# Side-chain replacements in a minibinder for a Paenibacillus regulator

The target is a winged helix-turn-helix transcriptional regulator from Paenibacillus.

Target sequence: MIGGRWKMRIMYQLTRQEVIRYGELKRRIPNITHKVLSSKLKELEESNIVNRKEYRQTPPRVEYSLTPRGRTLMPILEAMCKWGMHNLPK

Starting binder sequence: SVRELLRRARRLLRRVRRDVRRRAGDEPFARGTFRTMEVMYRRARRSPRSPAAAPTLILILTLAAAFRKIFFGGDDDDD

Predicted complex (target, then binder):
């Protein structure tokens, strides 16, 4: 039921930072579980919006960033949001 | 035709409204983004013969579909 809220919060964090590590992303989204975060990131990756990069090191490092498609689309949606919020009826 | 675009845009925006209400709660990003698309749709509906009507409706369809797919197109997870 609240799956869309998690994706919006994930995307918000990704628009604020060019690249973010999995652990930091989890810490920045209050109350998100590992299961939910992992699942939503997979869905965003499958839709070609989020990129996942794993570095071979000890311990392993996994990073997330926006794809070119996500990087060009999100500013448009953010502008629409800002406009809509300022023009909402009272 | 513009009439067909209007019907398609109305239908898609109804789905987006439902998704936002049910799955995004009161998230400002969802509410603001939807509001802008709604205003764009109403303007096009009010002036369907305007040269801008069809391009506006096509833009609404594109943006609303992308918004739905990105944020609501996955599984409805239980947790």
């Amino acid at each position: 039921m609240i799956g869309g809220r998690w994706k919006m919060r994930i995307m918000y964090q990704l628009t604020r930072q060019e690249v973010i590590r999995y652990g930091e992303l989890k810490r920045r989204i209050p109350n998100i579980t590992h299961k939910v975060l992992s699942s939503k990131l997979k869905e965003l990756e499958e839709s070609n919006i989020v990129n996942r990069k794993e570095y071979r090191q000890t311990p392993p490092r996994v990073e997330y960033s926006l794809t070119p498609r996500g990087r060009t689309l999100m500013p448009i949606l953010e502008a629409m949001c800002k406009w809509g919020m300022h023009n909402l009826p009272k | 035709s513009v009439r067909e675009l209007l019907r398609r845009a109305r239908r898609l925006l109804r789905r987006v409204r439902r998704d936002v209400r049910r799955r995004a709660g009161d998230e400002p990003f969802a509410r603001g983004t939807f509001r802008t698309m709604e205003v764009m749709y109403r303007r096009a509906r009010r002036s369907p013969r305007s040269p801008a009507a069809a391009p506006t409706l096509i833009l609404i369809l594109t943006l609303a579909a992308a918004f739905r797919k990105i944020f609501f197109g996955g599984d409805d997870d239980d947790d």

Every structure and outcome here comes from computational prediction, not from measurement.

## The binder's helices

What happens when the binder changes arginine 23 to tyrosine, alanine 24 to glutamate, glycine 32 to methionine and arginine 35 to valine? In the starting template, Arg23 and Arg35 hydrogen-bond to the target backbone, Ala24 meets target Met8, and Gly32 grazes target Cys81.

Result: The mutant greatly underperforms in silico, with no reliable pose. Crowding at the two small positions is possible, but no replacement is isolated.

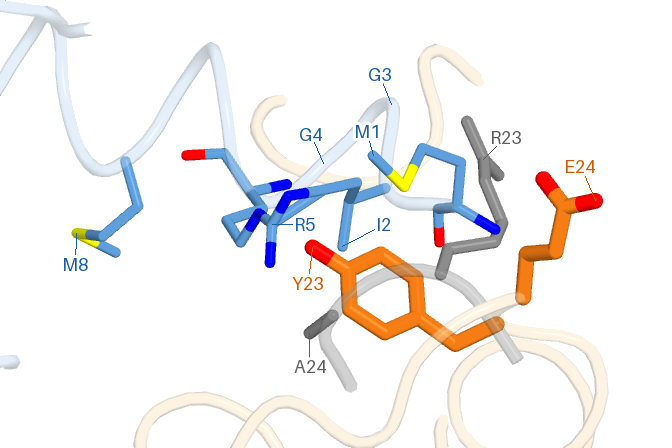
Arginine 23 to tyrosine and alanine 24 to glutamate near target Arg5 and Met8, with old side chains gray, new ones orange and target residues blue. These views use one predicted model apiece and draw its polar contacts as dashes; the text follows the consensus of the predictions, so the two can differ.

What about methionine 37 to tyrosine, where the binder rests against target Met80?

Result: Binding is predicted to be worse, and the pose is uncertain. A rigid ring may fit less easily than flexible methionine.

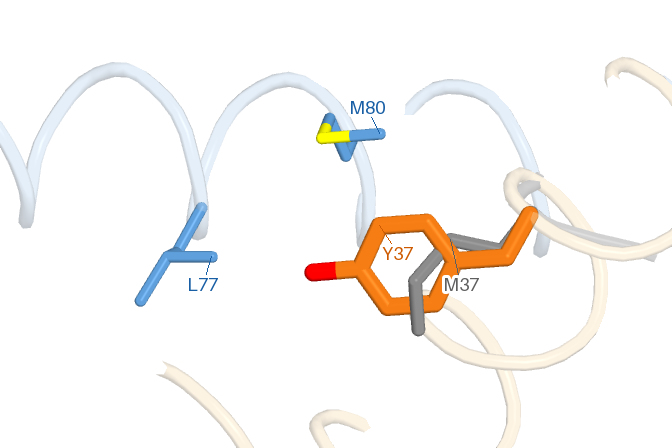
Methionine 37 to tyrosine, beside target Leu77 and Met80.

How does alanine 30 to methionine affect a contact with target Met8?

Result: It is predicted to destabilize the complex. No dependable pose emerges, though space here may be too tight for a long side chain.

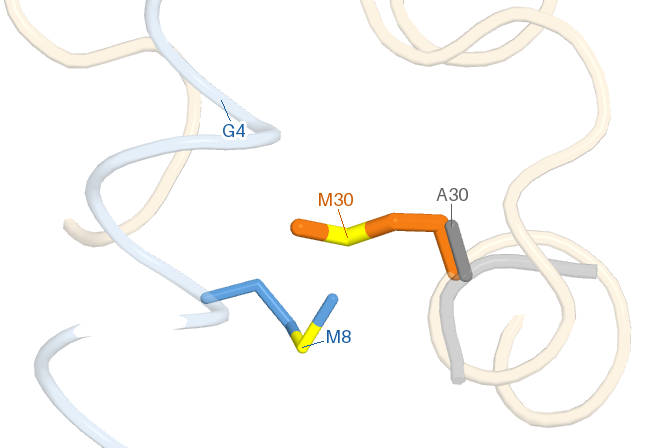
Alanine 30 to methionine, near target Gly4 and Met8.

What does threonine 36 to leucine do? The threonine hydrogen-bonds to the backbone of target Met80 and Gly84 and lies against target Trp83.

Result: The mutant is predicted to bind far worse and cannot be placed reliably. Leucine is bulkier and has no hydroxyl, so it probably forfeits those bonds.

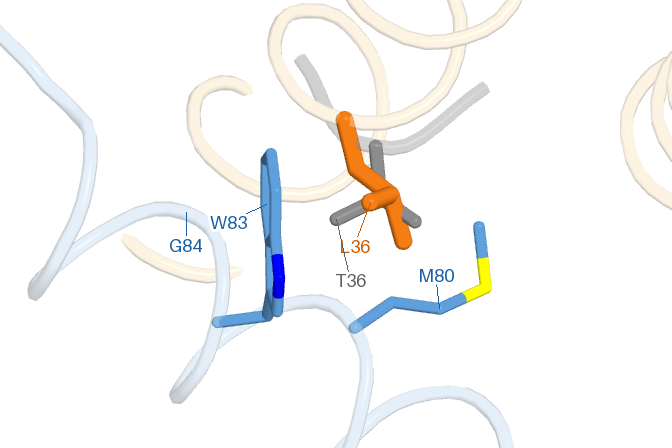
Threonine 36 to leucine, with target Met80, Trp83 and Gly84.

What follows from phenylalanine 71 to glutamine, where the ring contacts target Lys7, Met8 and Met11?

Result: This mutant underperforms heavily in silico, its position unresolved. A polar amide is probably a poor substitute for a ring among methionines.

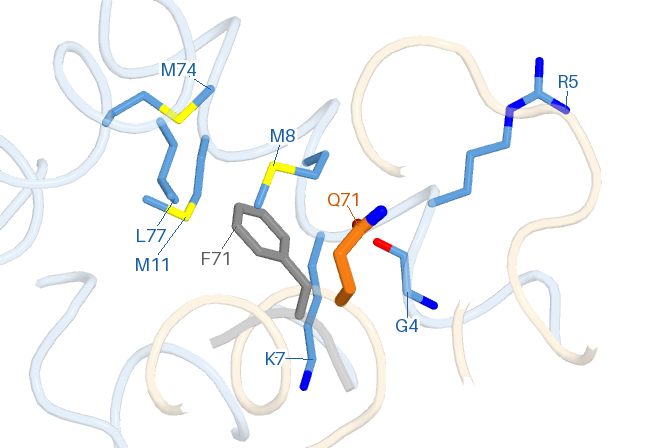
Phenylalanine 71 to glutamine, near target Lys7, Met8 and Met11.

How does arginine 23 to aspartate fare? The arginine shares a backbone-to-backbone hydrogen bond with target Arg5.

Result: The mutant outperforms in silico and becomes the template. Asp23 keeps the bond and reaches target Met1, while binder Asp75 no longer sits near the like charge of target Glu43. Either change could contribute.

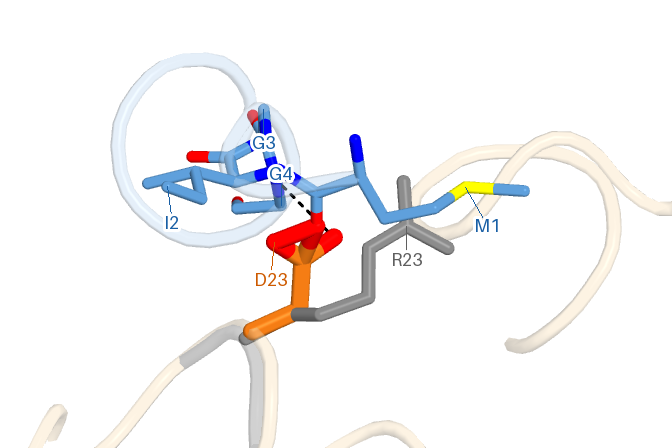
Arginine 23 to aspartate, beside target Met1 through Gly4.

## The helical face and its flanking loops

What if glutamate 27 to lysine, phenylalanine 29 to isoleucine, isoleucine 70 to tyrosine and phenylalanine 72 to methionine come together? Glu27 forms a salt bridge with target Arg9, both phenylalanines touch target Met8, and Ile70 meets target Ile49.

Result: Predicted binding is far worse, with no trustworthy pose. Charge reversal and altered nonpolar packing are both plausible causes.

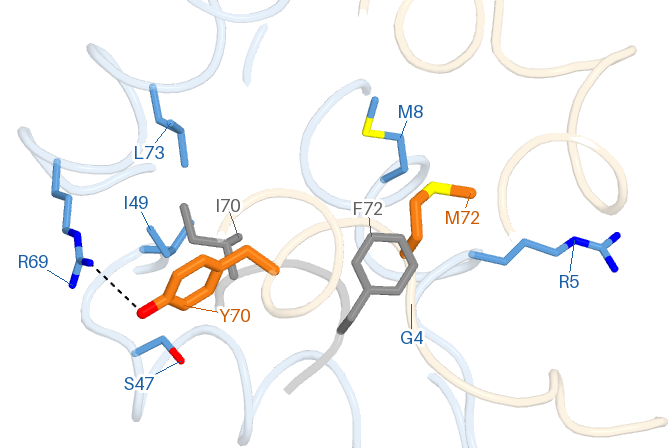
Isoleucine 70 to tyrosine and phenylalanine 72 to methionine, near target Met8, Ile49 and Leu73.

What is the effect of valine 39 to arginine, at a contact with target Trp83?

Result: It is predicted to destabilize the complex severely, leaving the pose in doubt. A compact nonpolar group may suit this tryptophan better than a long charged one.

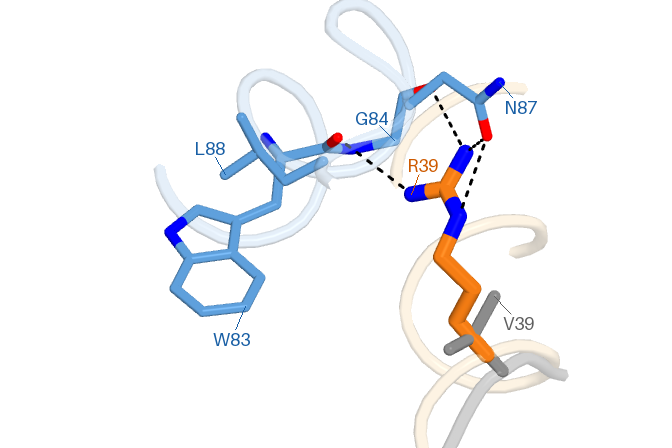
Valine 39 to arginine, near target Trp83 and Leu88.

And glycine 73 to glutamate, in a binder loop that brushes target Lys7?

Result: The mutant underperforms in silico. Glu73 only skims target Met1, Lys7 and Glu43, contacts too faint to explain the outcome.

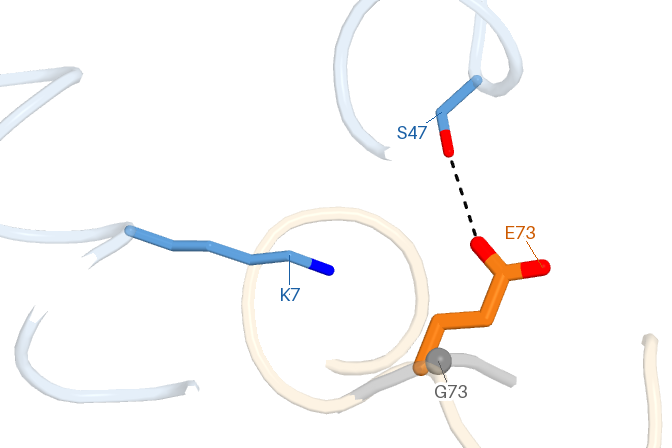
Glycine 73 to glutamate, with target Lys7 and Ser47.

What comes of phenylalanine 29 to tryptophan? The phenylalanine sits among target Met8, Met74, Leu77, Glu78 and Cys81.

Result: Far worse binding is predicted, without a settled pose. The larger ring system may overfill this pocket.

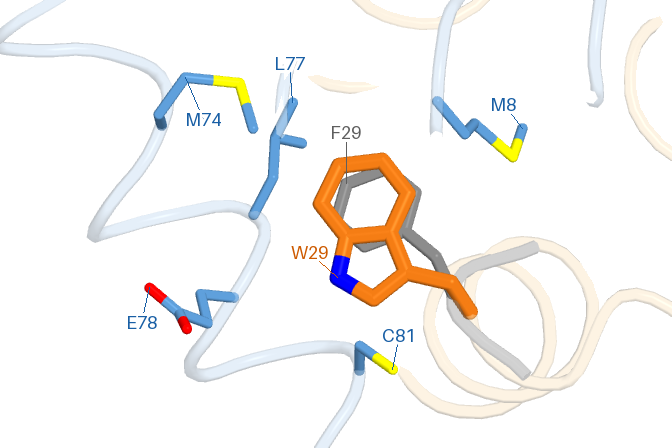
Phenylalanine 29 to tryptophan, among target Met8, Met74, Leu77 and Cys81.

Does glycine 32 to asparagine matter? The glycine makes glancing contact with target Met80, Cys81, Gly84 and Met85.

Result: Predicted binding is about the same, so the template stays. Asn32 settles against target Cys81, Gly84 and Met85, but losses elsewhere, including binder Thr33's hydrogen bond to target Leu77, may offset the gains.

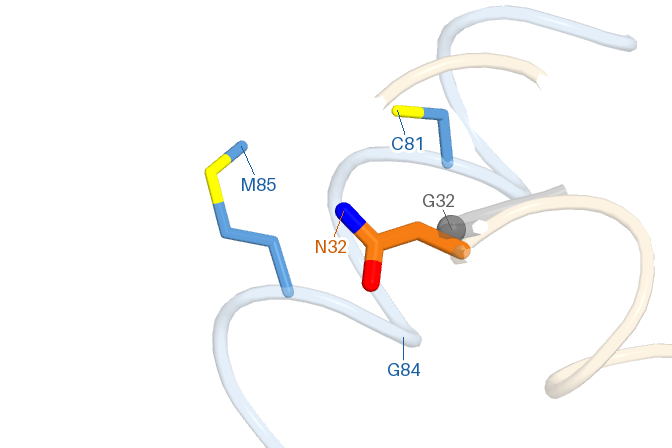
Glycine 32 to asparagine, beside target Cys81, Gly84 and Met85.

How do aspartate 23 to glutamate, leucine 63 to proline, isoleucine 70 to arginine and phenylalanine 71 to tyrosine combine? The old residues' target partners include Met1, Met80, Ile49 and Met11, respectively.

Result: The mutant underperforms by a wide margin in silico, and its placement is unclear. Proline may disrupt the third helix, and the added polarity may suit the nonpolar partners poorly.

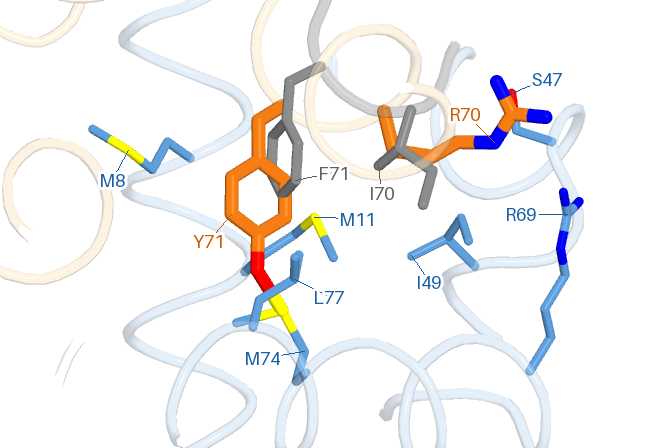
Phenylalanine 71 to tyrosine and isoleucine 70 to arginine, near target Met8, Met11 and Ile49.

## Contacts near the ends of the target chain

What does arginine 35 to phenylalanine change? The arginine lies along target Gly84, Asn87, Leu88 and Pro89, hydrogen-bonding to the asparagine's backbone.

Result: The mutant is predicted to bind better and is the new template. Phe35 loses the bond but keeps those neighbors and adds target Trp83. Aromatic packing on this largely nonpolar patch probably outweighs the loss.

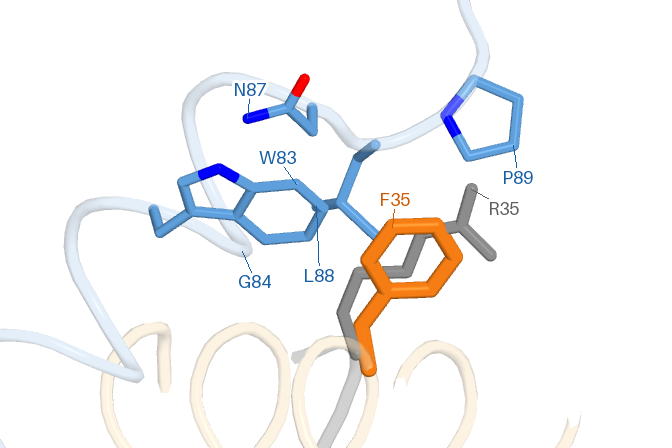
Arginine 35 to phenylalanine, with target Trp83, Asn87 and Leu88.

What about aspartate 23 to tryptophan, glycine 25 to tryptophan, threonine 33 to serine and lysine 69 to asparagine? Asp23 bonds to the target backbone from Gly3 to Arg5, and Thr33 at Leu77. Gly25 and Lys69 graze target Arg5 and Ser47, respectively.

Result: The set is predicted to destabilize the complex greatly and yields no reliable pose. Two tryptophans may crowd the target's N-terminus, though the cause is not isolated.

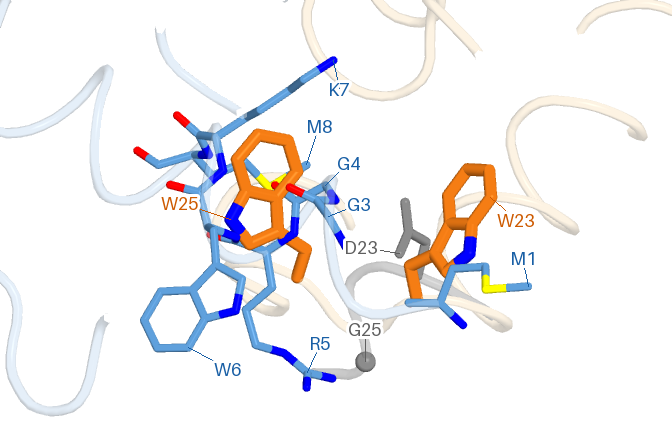
Aspartate 23 to tryptophan and glycine 25 to tryptophan, laid onto the template's pose near target Gly3 through Met8.

How does the binder respond to aspartate 23 to asparagine, phenylalanine 29 to methionine, phenylalanine 35 to arginine and valine 39 to leucine? Asp23 meets the target's N-terminus, Phe29 sits by target Leu77, and Phe35 and Val39 share target Trp83.

Result: It is predicted to bind much worse, in an uncertain orientation. Removing two well-packed rings is one possible reason.

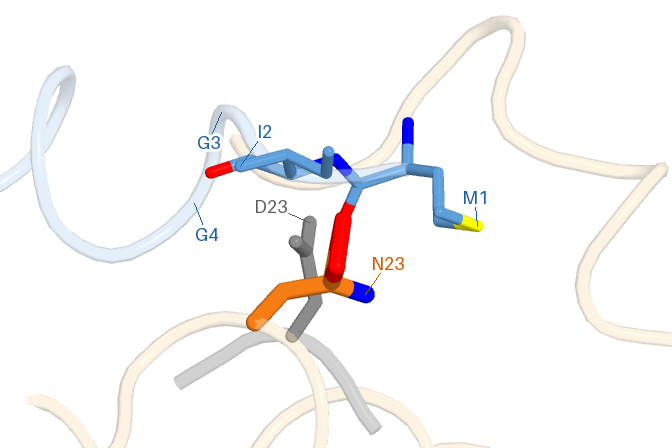
Aspartate 23 to asparagine, beside target Met1 through Gly4.

What happens with aspartate 23 to arginine, alanine 65 to serine, lysine 69 to arginine and aspartate 75 to serine? Asp23 bonds to the target's N-terminal backbone, Lys69 brushes target Ser47, and the other two lack lasting target contacts.

Result: The mutant outperforms in silico and takes over as template. Arg23 loses those bonds and the other new residues scarcely engage, although binder Phe71 gains target Met74. The contacts offer no clear explanation, but aspartate at position 23 appears dispensable in this combination.

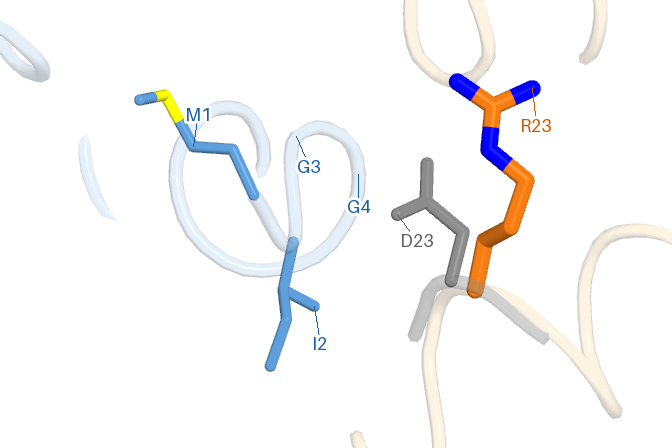
Aspartate 23 to arginine, near target Met1 through Gly4.

What of phenylalanine 35 to glutamine, threonine 36 to phenylalanine, isoleucine 70 to leucine and glycine 73 to glutamine? Phe35 and Thr36 contact target Trp83, while Ile70's backbone bonds to target Lys7, which Gly73 grazes.

Result: Much worse binding is predicted. Gln35 misses target Trp83, and the hydrogen bonds from binder positions 33, 36 and 70 disappear. Together these losses probably outweigh Gln35's new bond to target Asn87.

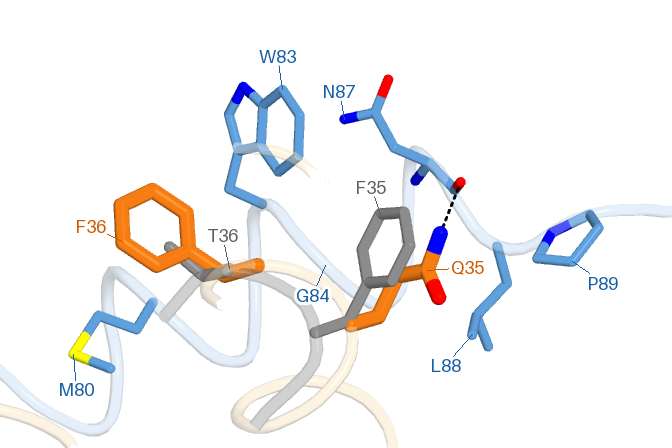
Phenylalanine 35 to glutamine and threonine 36 to phenylalanine, near target Met80, Trp83 and Asn87.

How does alanine 24 to glutamine fare, where the methyl group rests on target Met8?

Result: It underperforms sharply in silico. Gln24 finds no stable partner, binder Glu27 loses its salt bridge to target Arg9, and binder Phe29 loses target Met74. The longer side chain may shift the neighboring loop.

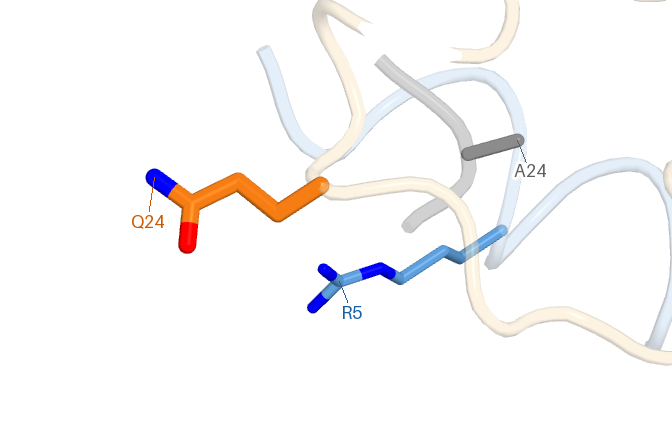
Alanine 24 to glutamine near target Arg5, with the old binder laid onto the new pose.

## The whole interface

The best design overall is: SVRELLRRARRLLRRVRRDVRRRAGDEPFARGTFFTMEVMYRRARRSPRSPAAAPTLILILTLASAFRRIFFGGSDDDD

It carries arginine 35 to phenylalanine, alanine 65 to serine, lysine 69 to arginine and aspartate 75 to serine, with position 23 back at arginine. It is predicted to bind far better than the starting binder, through a confidently modelled interface.

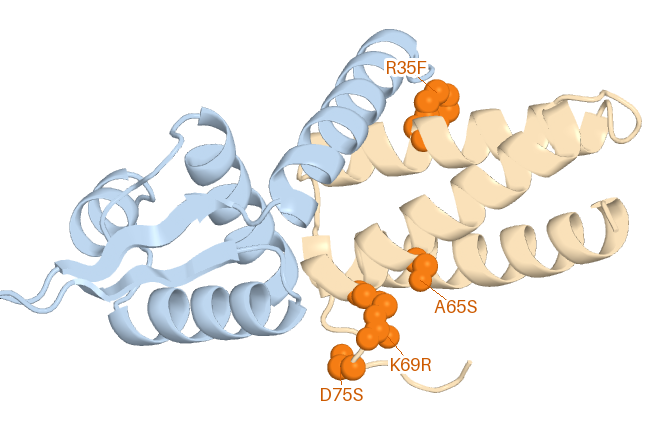
The final complex, with the target pale blue, the binder pale orange and side chains that differ from the start as orange spheres.

The predictions favor a closely fitted nonpolar face against this methionine-rich target. On the binder, that means phenylalanine at 29 and 71 around target Met8, phenylalanine at 35 and valine at 39 against target Trp83, and flexible methionine at 37 on target Met80. They also favor keeping binder Thr36, which bonds to the target backbone, and perhaps binder Glu27, which pairs with target arginines but is never varied alone.

They disfavor longer side chains in place of binder Ala24 and Ala30, a larger ring at 29, a bulky nonpolar residue at 36, arginine at 39, glutamine at 71 and glutamate at 73.